Target: cupin domain-containing protein from Actinomycetota.

Target sequence: MANNVTKVHLLDDIKDLAEPAGFGDQLETRFARAALNSKEGALGFQRIKPGQRQPFGHKQKEQEEIHVVIAGSGRVKVDHDFVDLVQYDAIRISPDVVRQFEAGPDGMDLIIFGSPAGDPTKVGGGDSITYKKFWDA

Starting binder: FEFSEDDAKAAKEMVEDNDFDSEDDIRILKYEFLQYLRNYGDYIDAEEFEELFEEYKEYVKKLAQ

Computed backbone of the complex, before any changes:
Amino acid sequence: MANNVTKVHLLDDIKDLAEPAGFGDQLETRFARAALNSKEGALGFQRIKPGQRQPFGHKQKEQEEIHVVIAGSGRVKVDHDFVDLVQYDAIRISPDVVRQFEAGPDGMDLIIFGSPAGDPTKVGGGDSITYKKFWDA
Amino acid sequence: FEFSEDDAKAAKEMVEDNDFDSEDDIRILKYEFLQYLRNYGDYIDAEEFEELFEEYKEYVKKLAQ
Repeated sequence: MANNVTKVHLLDDIKDLAEPAGFGDQLETRFARAALNSKEGALGFQRIKPGQRQPFGHKQKEQEEIHVVIAGSGRVKVDHDFVDLVQYDAIRISPDVVRQFEAGPDGMDLIIFGSPAGDPTKVGGGDSITYKKFWDA
Repeated sequence: FEFSEDDAKAAKEMVEDNDFDSEDDIRILKYEFLQYLRNYGDYIDAEEFEELFEEYKEYVKKLAQ
């Protein structure tokens, strides 16, 4: 009833876009910004399947991102360094840092917060830059 | 749909073939496009994703010319 309060269930109410995009073997990805009607940030869910890695590295031009491991474990490559992650670790990654996440043998589920950026009235009005080669570079 | 010109130009810099013939180029563009959809909370089924992606791909190609 309150128009100023919005609740969603990330898995039941938000559809996976990784499968339609051709990445269903590696990922499950659910974006909740529009469903929450969020004005001051973006929230997402990503599952990285057991032993899998995000297909590419990326960075944000202006957005700070915070990732929270809510299940499983893994690691992230950030620029030239690796950081191990276990359940309930939180990692803040500044803009302009290239990052790529990899799940351990039991997978890794992430909640991802991003600060405001981009033009929400346009498809592709985001802040992301993707790198074809990063992990082995 | 209205596409971001700046993001499309950045996306073009990620590919080596202006006609997008490479499977690797298609894959990276799809991943980039997935990231752009974070502003849409509504379901986009597989057919809608492919249609929007083809429109985006043509837009990127046009801006690169």

Every structure and every effect on binding described here is a computed prediction, not a measurement.

## Design 1: F33→Y

Binder F33, in helix 2, has no consistent target contact. With F33→Y introduced, the predicted verdict for binding is impairment. The tyrosine finds no partner either. Binder N39 gains target R33 and binder A46 loses target P20, but these shifts do not clearly explain the result. The starting binder remains the reference.

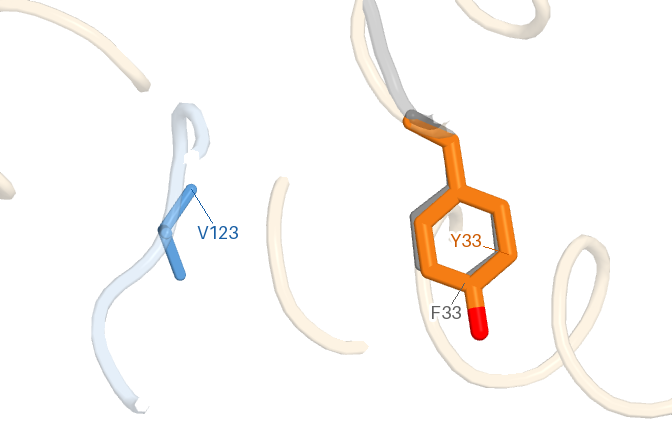
F33→Y with target V123; in close-ups the old side chain is gray, the new one orange and target residues blue. Here and below, any dashes link polar atoms that lie close in one sampled model; the text follows the consensus of the predictions, so the two can differ.

## Design 2: I28→L, L34→I, Y43→D

In helix 2, binder I28 contacts target F56 and T130 through K132, and L34 rests on target L17 and A21. Loop residue Y43 grazes target K15. The modelled mutant looks like an improvement and becomes the reference. L28 gives up target Y131, I34 keeps both partners, and D43 settles against target K15. An acid plausibly suits that lysine, but no edit can be credited alone.

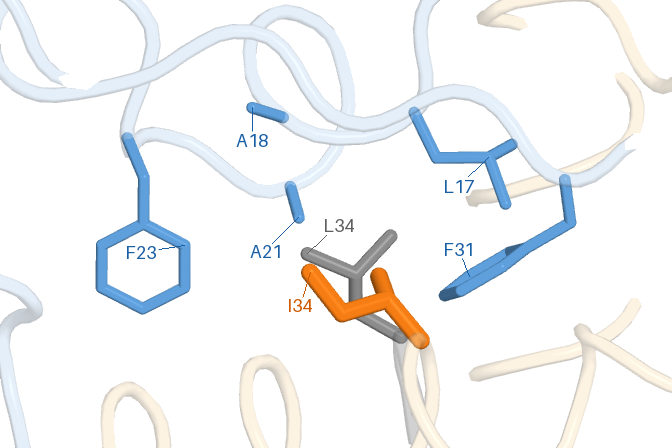
L34→I with target L17, A18, A21, F23 and F31.

## Design 3: E16→K, L28→Q, E32→R

Binder E16, in helix 1, forms a salt bridge with target K132. In helix 2, L28 touches target F56, T130 and K132, and E32 hydrogen-bonds to target T130. The prediction is that these edits disfavor complex formation. K16 loses the bridge, Q28 hydrogen-bonds to target T130, and R32 switches to the backbone of target S128. Added positive charge near target K132 may contribute.

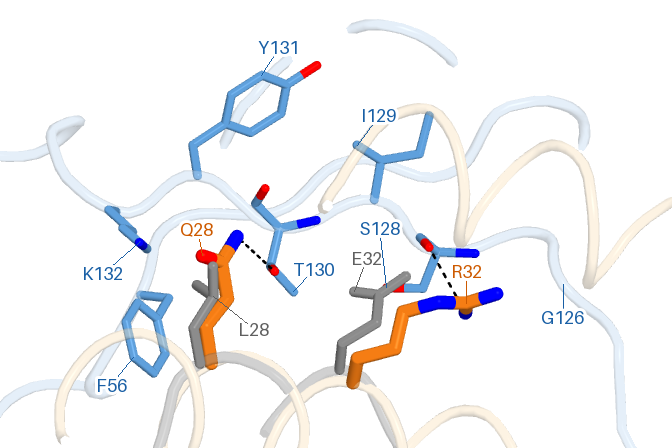
L28→Q and E32→R with target F56, S128, T130 and K132.

## Design 4: K30→A

Binder K30, in helix 2, leans on target A21. Taken alone, K30→A is expected to bind less tightly than the reference. The alanine touches target F23 instead, and its methyl may be a poor substitute for lysine's long aliphatic stem.

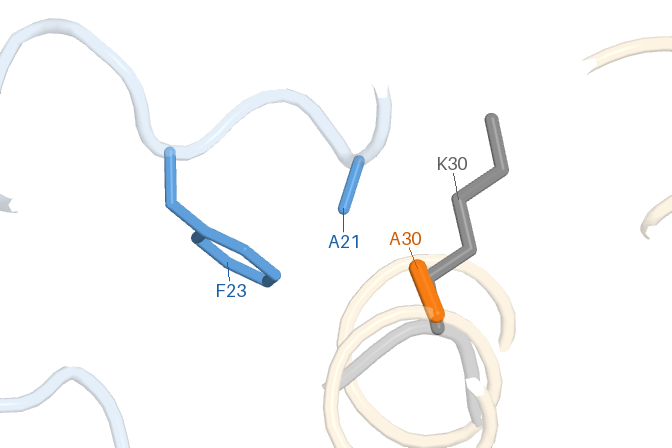
K30→A with target A21 and F23.

## Design 5: D7→N, K30→Y

Binder D7, in helix 1, hydrogen-bonds to the backbone of target G126, and K30 touches target A21. Predicted summary for the pair: a large setback. N7 bonds to the backbones of target G124 and G126, Y30 keeps target A21, and binder D43 loses target K15. These contacts hardly explain so large a drop.

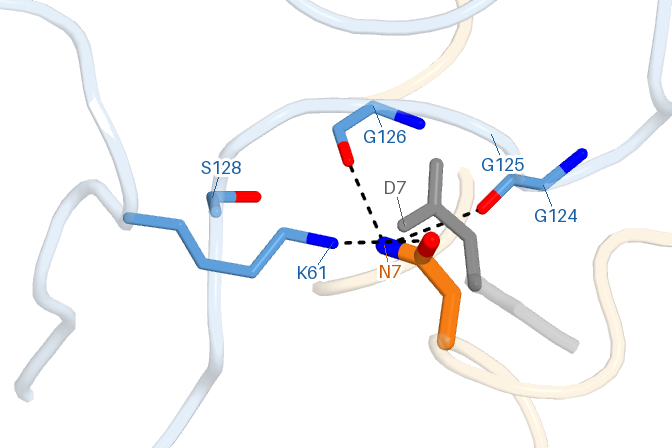
D7→N with target K61 and G124 through G126.

## Design 6: R27→M, I34→V, Y36→N

Along helix 2, binder R27 touches target F23, I34 touches target L17 and A21, and Y36 touches target G124. Predicted affinity for this variant goes down. M27 adds target G22, and N36 adds a hydrogen bond to the backbone of target G126. V34 trades both its partners for target F31, so the shorter side chain may underfill this hydrophobic patch, though its effect is not isolated.

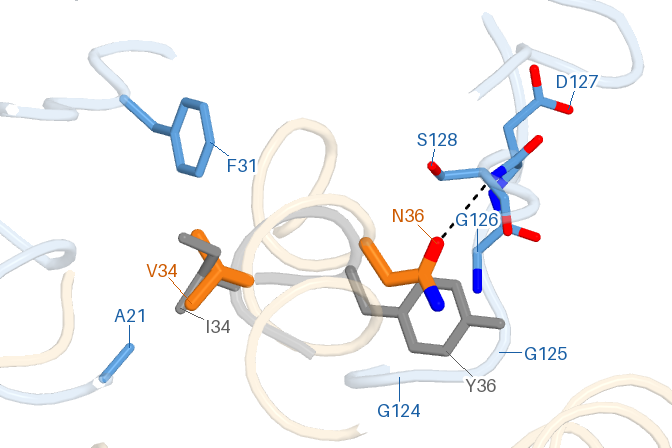
I34→V and Y36→N with target A21, F31, G124 and G126.

## Design 7: E2→D, L28→I, D43→L

Binder E2, in the opening loop, brushes target K122 and V123. L28 contacts target F56, T130 and K132, and D43 meets target K15. With these edits in place, the computed verdict is impaired binding. D2 stays marginal and I28 regains target Y131, but L43 loses contact and binder E16 loses its bridge to target K132. Separating acids from target lysines may be the cost.

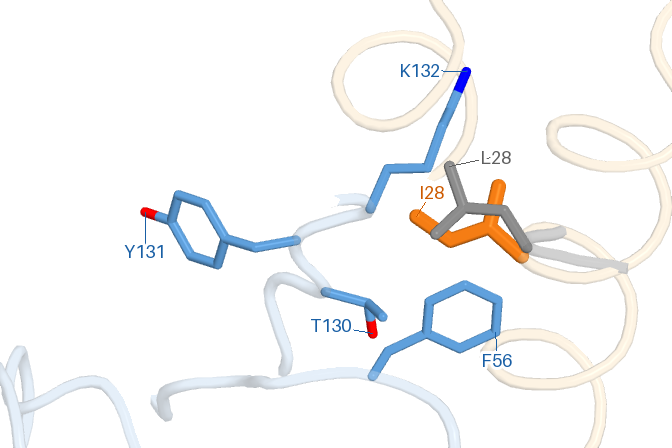
L28→I with target F56, T130, Y131 and K132.

## Design 8: F33→Y, F49→Y

Binder F33 has no regular partner, while F49, in helix 3, covers target P20 and A21. In the prediction, this mutant looks like a large step backward. Y33 remains unengaged, Y49 keeps only target A21, and binder D7, M14 and E16 lose contacts. A hydroxyl may suit the nonpolar patch poorly, but F33→Y is already unfavorable alone.

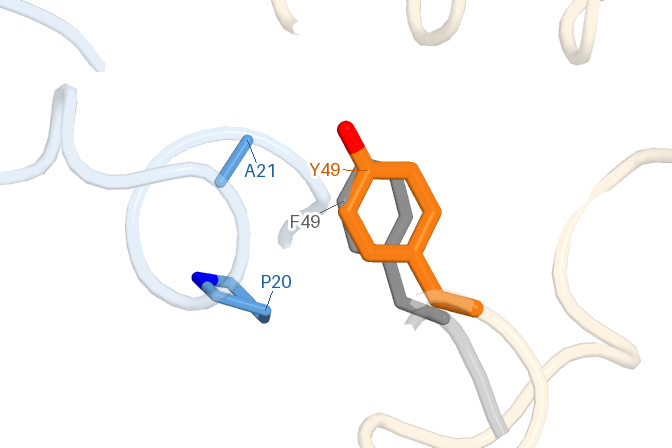
F49→Y with target P20 and A21.

## Design 9: R27→P

Binder R27, early in helix 2, lies against target F23. R27→P is predicted to favor complex formation and joins the reference. Proline contacts both target F23 and F56, and its compact ring probably suits these aromatics. Helix 1 also changes partners: binder D7, A10 and E13 gain target G125, G126 and K59, respectively. Binder M14, E16 and loop residue D43 lose contacts.

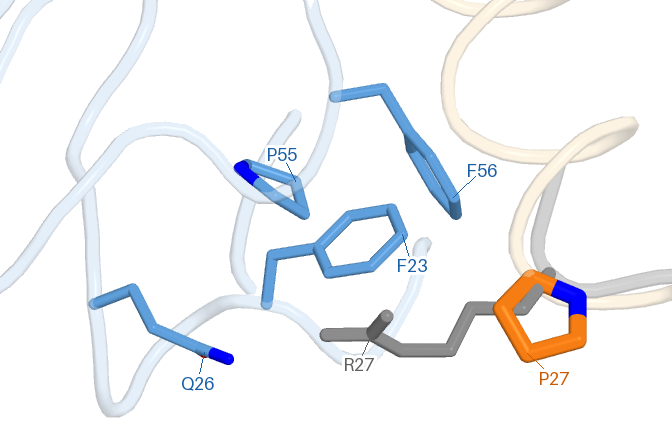
R27→P with target F23, Q26, P55 and F56.

## Design 10: D6→S, N18→D, D45→Y

In helix 1, binder D6 skims target G126, while N18 touches target Y131 and K132 and hydrogen-bonds to the backbones of target T130 and K132. Loop residue D45 grazes target K15. This variant is expected to bind far less tightly than the reference. S6 bonds to the backbone of target K122, but D18 and Y45 hold no contact. Aspartate lacks asparagine's hydrogen-bond donor, which may explain part of the loss.

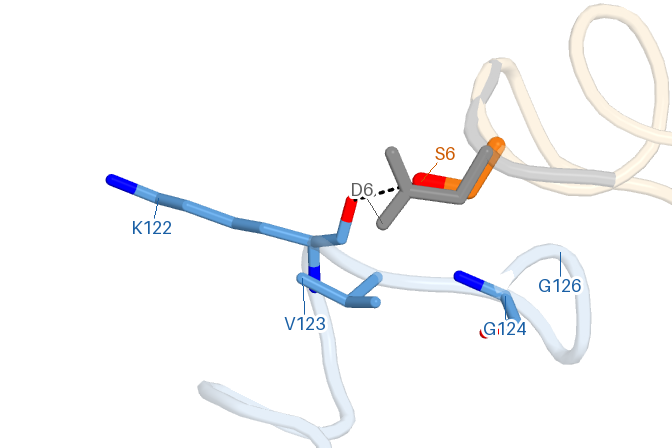
D6→S with target K122, V123, G124 and G126.

## Design 11: Y31→Q

Binder Y31, in helix 2, sits against target F23, P55 and F56. Predicted summary for Y31→Q: a neutral change, which is not kept. Glutamine retains both phenylalanines and exchanges target P55 for T130, while binder N39 gains a backbone hydrogen bond with target R33. These gains may offset the lost ring.

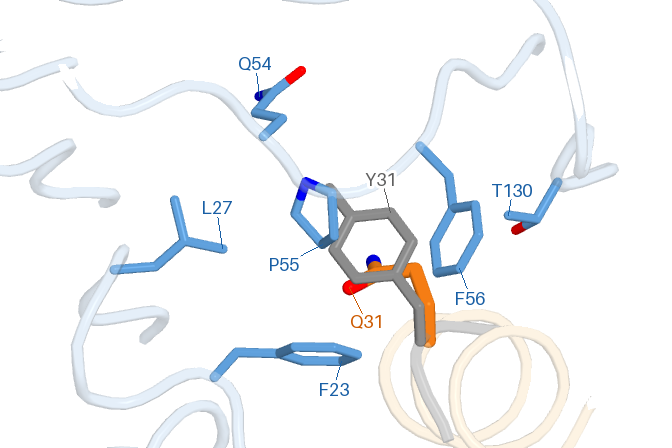
Y31→Q with target F23, P55, F56 and T130.

## Design 12: N39→D

Binder loop residue N39 hydrogen-bonds to target R33. Predicted affinity for N39→D goes down. Aspartate forms a salt bridge with that arginine, but binder D7 loses its bonds to target G125 and G126, and binder E13 loses its bridge to target K59. The local gain seems not to repay the losses along helix 1.

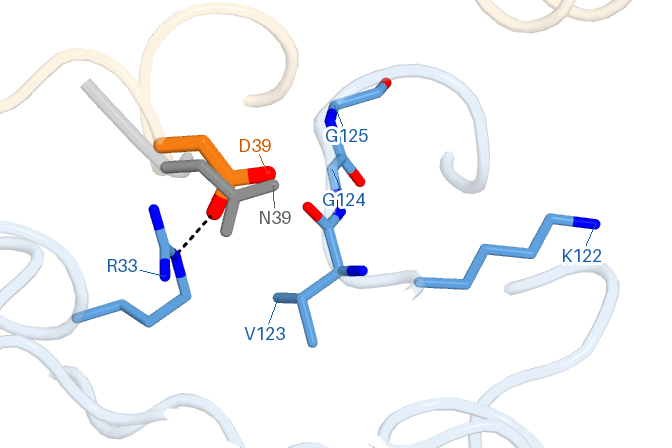
N39→D with target R33 and K122 through G125.

## Design 13: S4→E, D25→T, R38→Y

Binder loop residue S4 has no stable contact, and D25, in helix 2, pairs with target K132. Loop residue R38 touches target F31 and forms a salt bridge with target E65. If these edits are introduced, the predicted verdict is impairment. E4 grazes target K122, T25 only brushes target K132, and Y38 contacts target F31, R33, G124 and G125. Losing both salt bridges is a plausible cause.

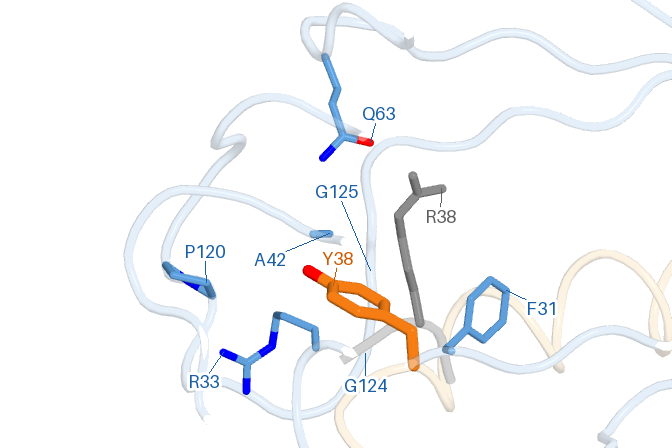
R38→Y with target F31, R33, G124 and G125.

## Design 14: D42→L

Binder loop residue D42 contacts target I14 and A35 and shares a backbone hydrogen bond with target K15. As modelled, D42→L looks like a step backward. Leucine leaves these partners for target V123. Because even the backbone bond disappears, aspartate may be helping to set the loop's position.

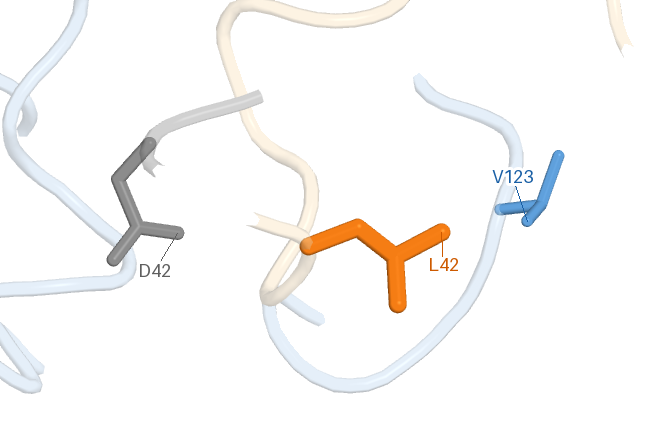
D42→L with target V123, the old binder laid onto the new pose.

## Design 15: D7→S, E32→R

Binder D7 bonds to the backbones of target G125 and G126, and E32 to the side chain and backbone of target T130. By the computation, the pair likely disfavors complex formation. S7 scarcely reaches target G126. R32 still touches target T130 but bonds to the backbone of target S128 instead. Either lost carboxylate could be responsible.

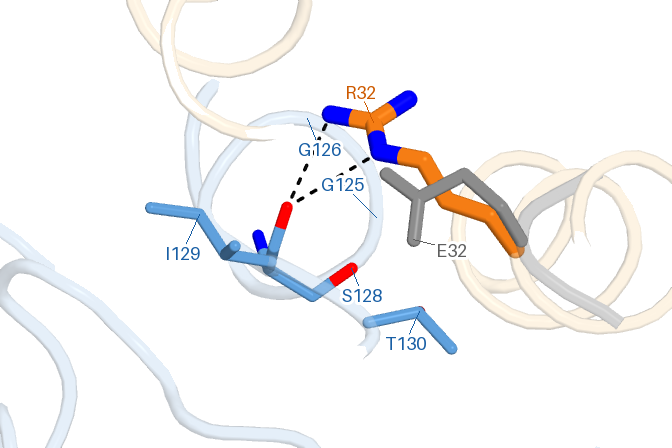
E32→R with target S128, I129 and T130.

## Design 16: A10→F, Y31→F, N39→H

Binder A10, in helix 1, touches target G126. Y31 contacts target F23, P55 and F56, and N39 bonds to target R33. This variant is predicted to bind much less tightly than the reference. F10 adds target K61 and D127, F31 adds target T130, and H39 loses the hydrogen bond. Binder D7 and E13 lose the same polar contacts as with N39→D, hinting at position 39, though bulk at position 10 may also matter.

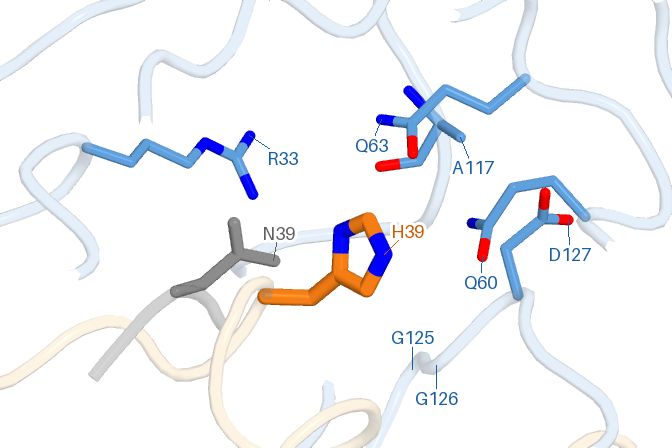
N39→H with target R33, A117 and G125.

## Design 17: Q35→L, Y40→H

Binder Q35, in helix 2, touches target S128, and loop residue Y40 touches target V123. The modelled mutant looks like an improvement, and both edits enter the reference. L35 adds target H58. H40 lies along target T121 through V123 and hydrogen-bonds to the backbones of target P120 and K122. Binder D17 also gains a bond to target Y131. Better packing, a firmer hold on the target loop, or both may account for the gain.

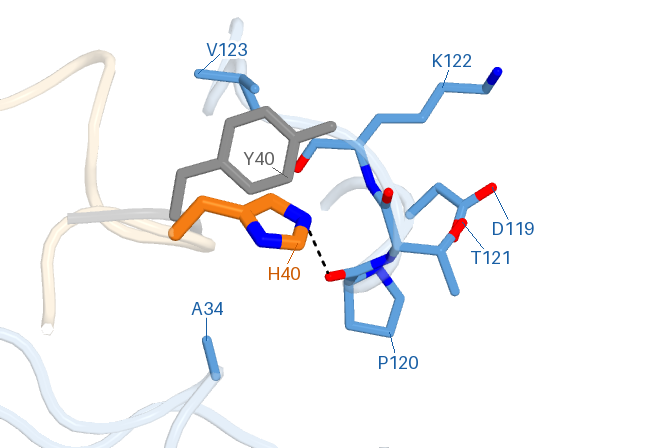
Y40→H with target P120, T121, K122 and V123.

## Design 18: E54→K

Binder E54, in helix 3, makes no lasting target contact. E54→K is predicted to leave complex formation essentially unaffected and is not kept. Binder H40 loses its bond to target K122, but the new lysine stays off the interface, probably explaining why charge reversal is tolerated.

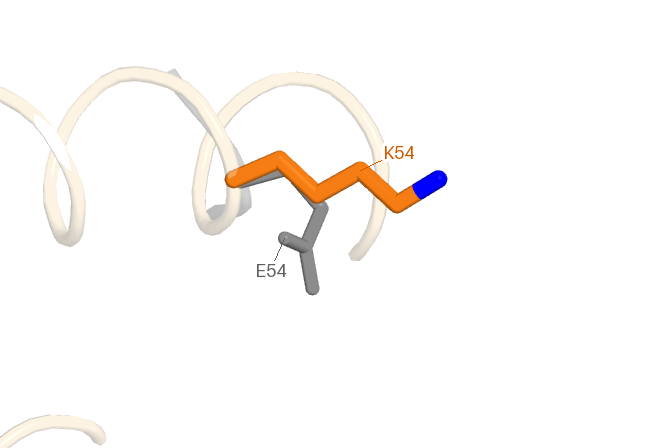
E54→K, with no target residue close enough to draw.

## Design 19: Y31→Q

Binder Y31 now contacts target F23, P55, F56 and T130. On this background, Y31→Q is expected to bind far less tightly than the reference. Glutamine loses target P55, and binder F1, D17 and I34 lose contacts with target V123, Y131 and T29, respectively. The same edit is neutral in design 11, suggesting that the arrangement with binder L35 and H40 depends more on the ring.

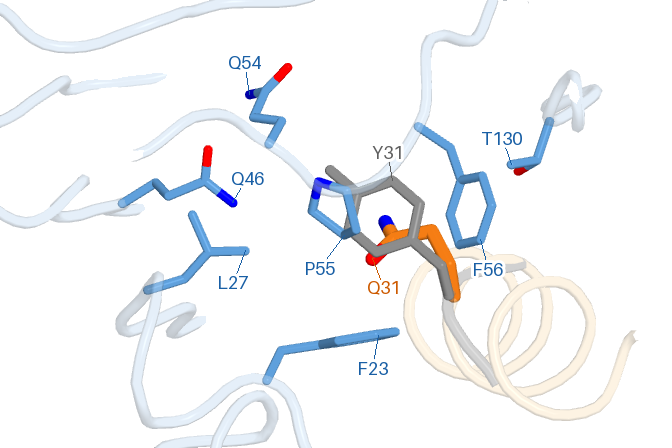
Y31→Q with target F23, Q46, P55, F56 and T130.

## What the predictions favor

The best binder is design 17, predicted to be far better than the start. It carries R27→P, I28→L, L34→I, Q35→L, Y40→H and Y43→D.

Final binder: FEFSEDDAKAAKEMVEDNDFDSEDDIPLLKYEFILYLRNHGDDIDAEEFEELFEEYKEYVKKLAQ

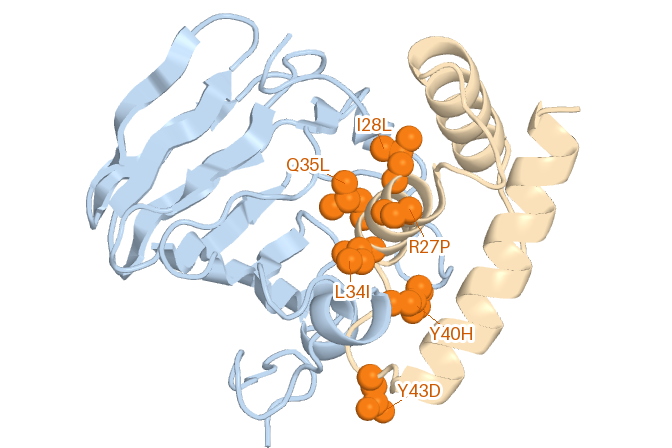
The final complex, with the target pale blue, the binder pale orange and side chains that differ from the start as orange spheres.

The predictions favor a largely nonpolar face on binder helix 2. Compact P27, aliphatic L28 and aromatic Y31 cover the patch around target F23 and F56. Binder I34 fills the space by target L17, A21 and F31, and binder L35 meets target H58 and S128. Binder K30 and F49 extend this cover around target P20 and A21.

Around that face, they favor specific polar partners. Binder D7, N18, E32 and H40 hydrogen-bond to the target backbone from P120 to K132. The acids at binder positions 13, 25 and 43 pair with target lysines, and binder R38 pairs with target E65. The binder's loop does best with neutral N39 beside target R33 and with D42 beside target K15.

Single edits argue against tyrosine at binder position 33, alanine at 30, aspartate at 39, leucine at 42 and, once L35 and H40 are present, glutamine at 31. Grouped edits argue less directly against replacing binder D7, N18, D25, E32, R38 or F49. A new local contact is not enough, since several disfavored designs gain one while losing others across the interface.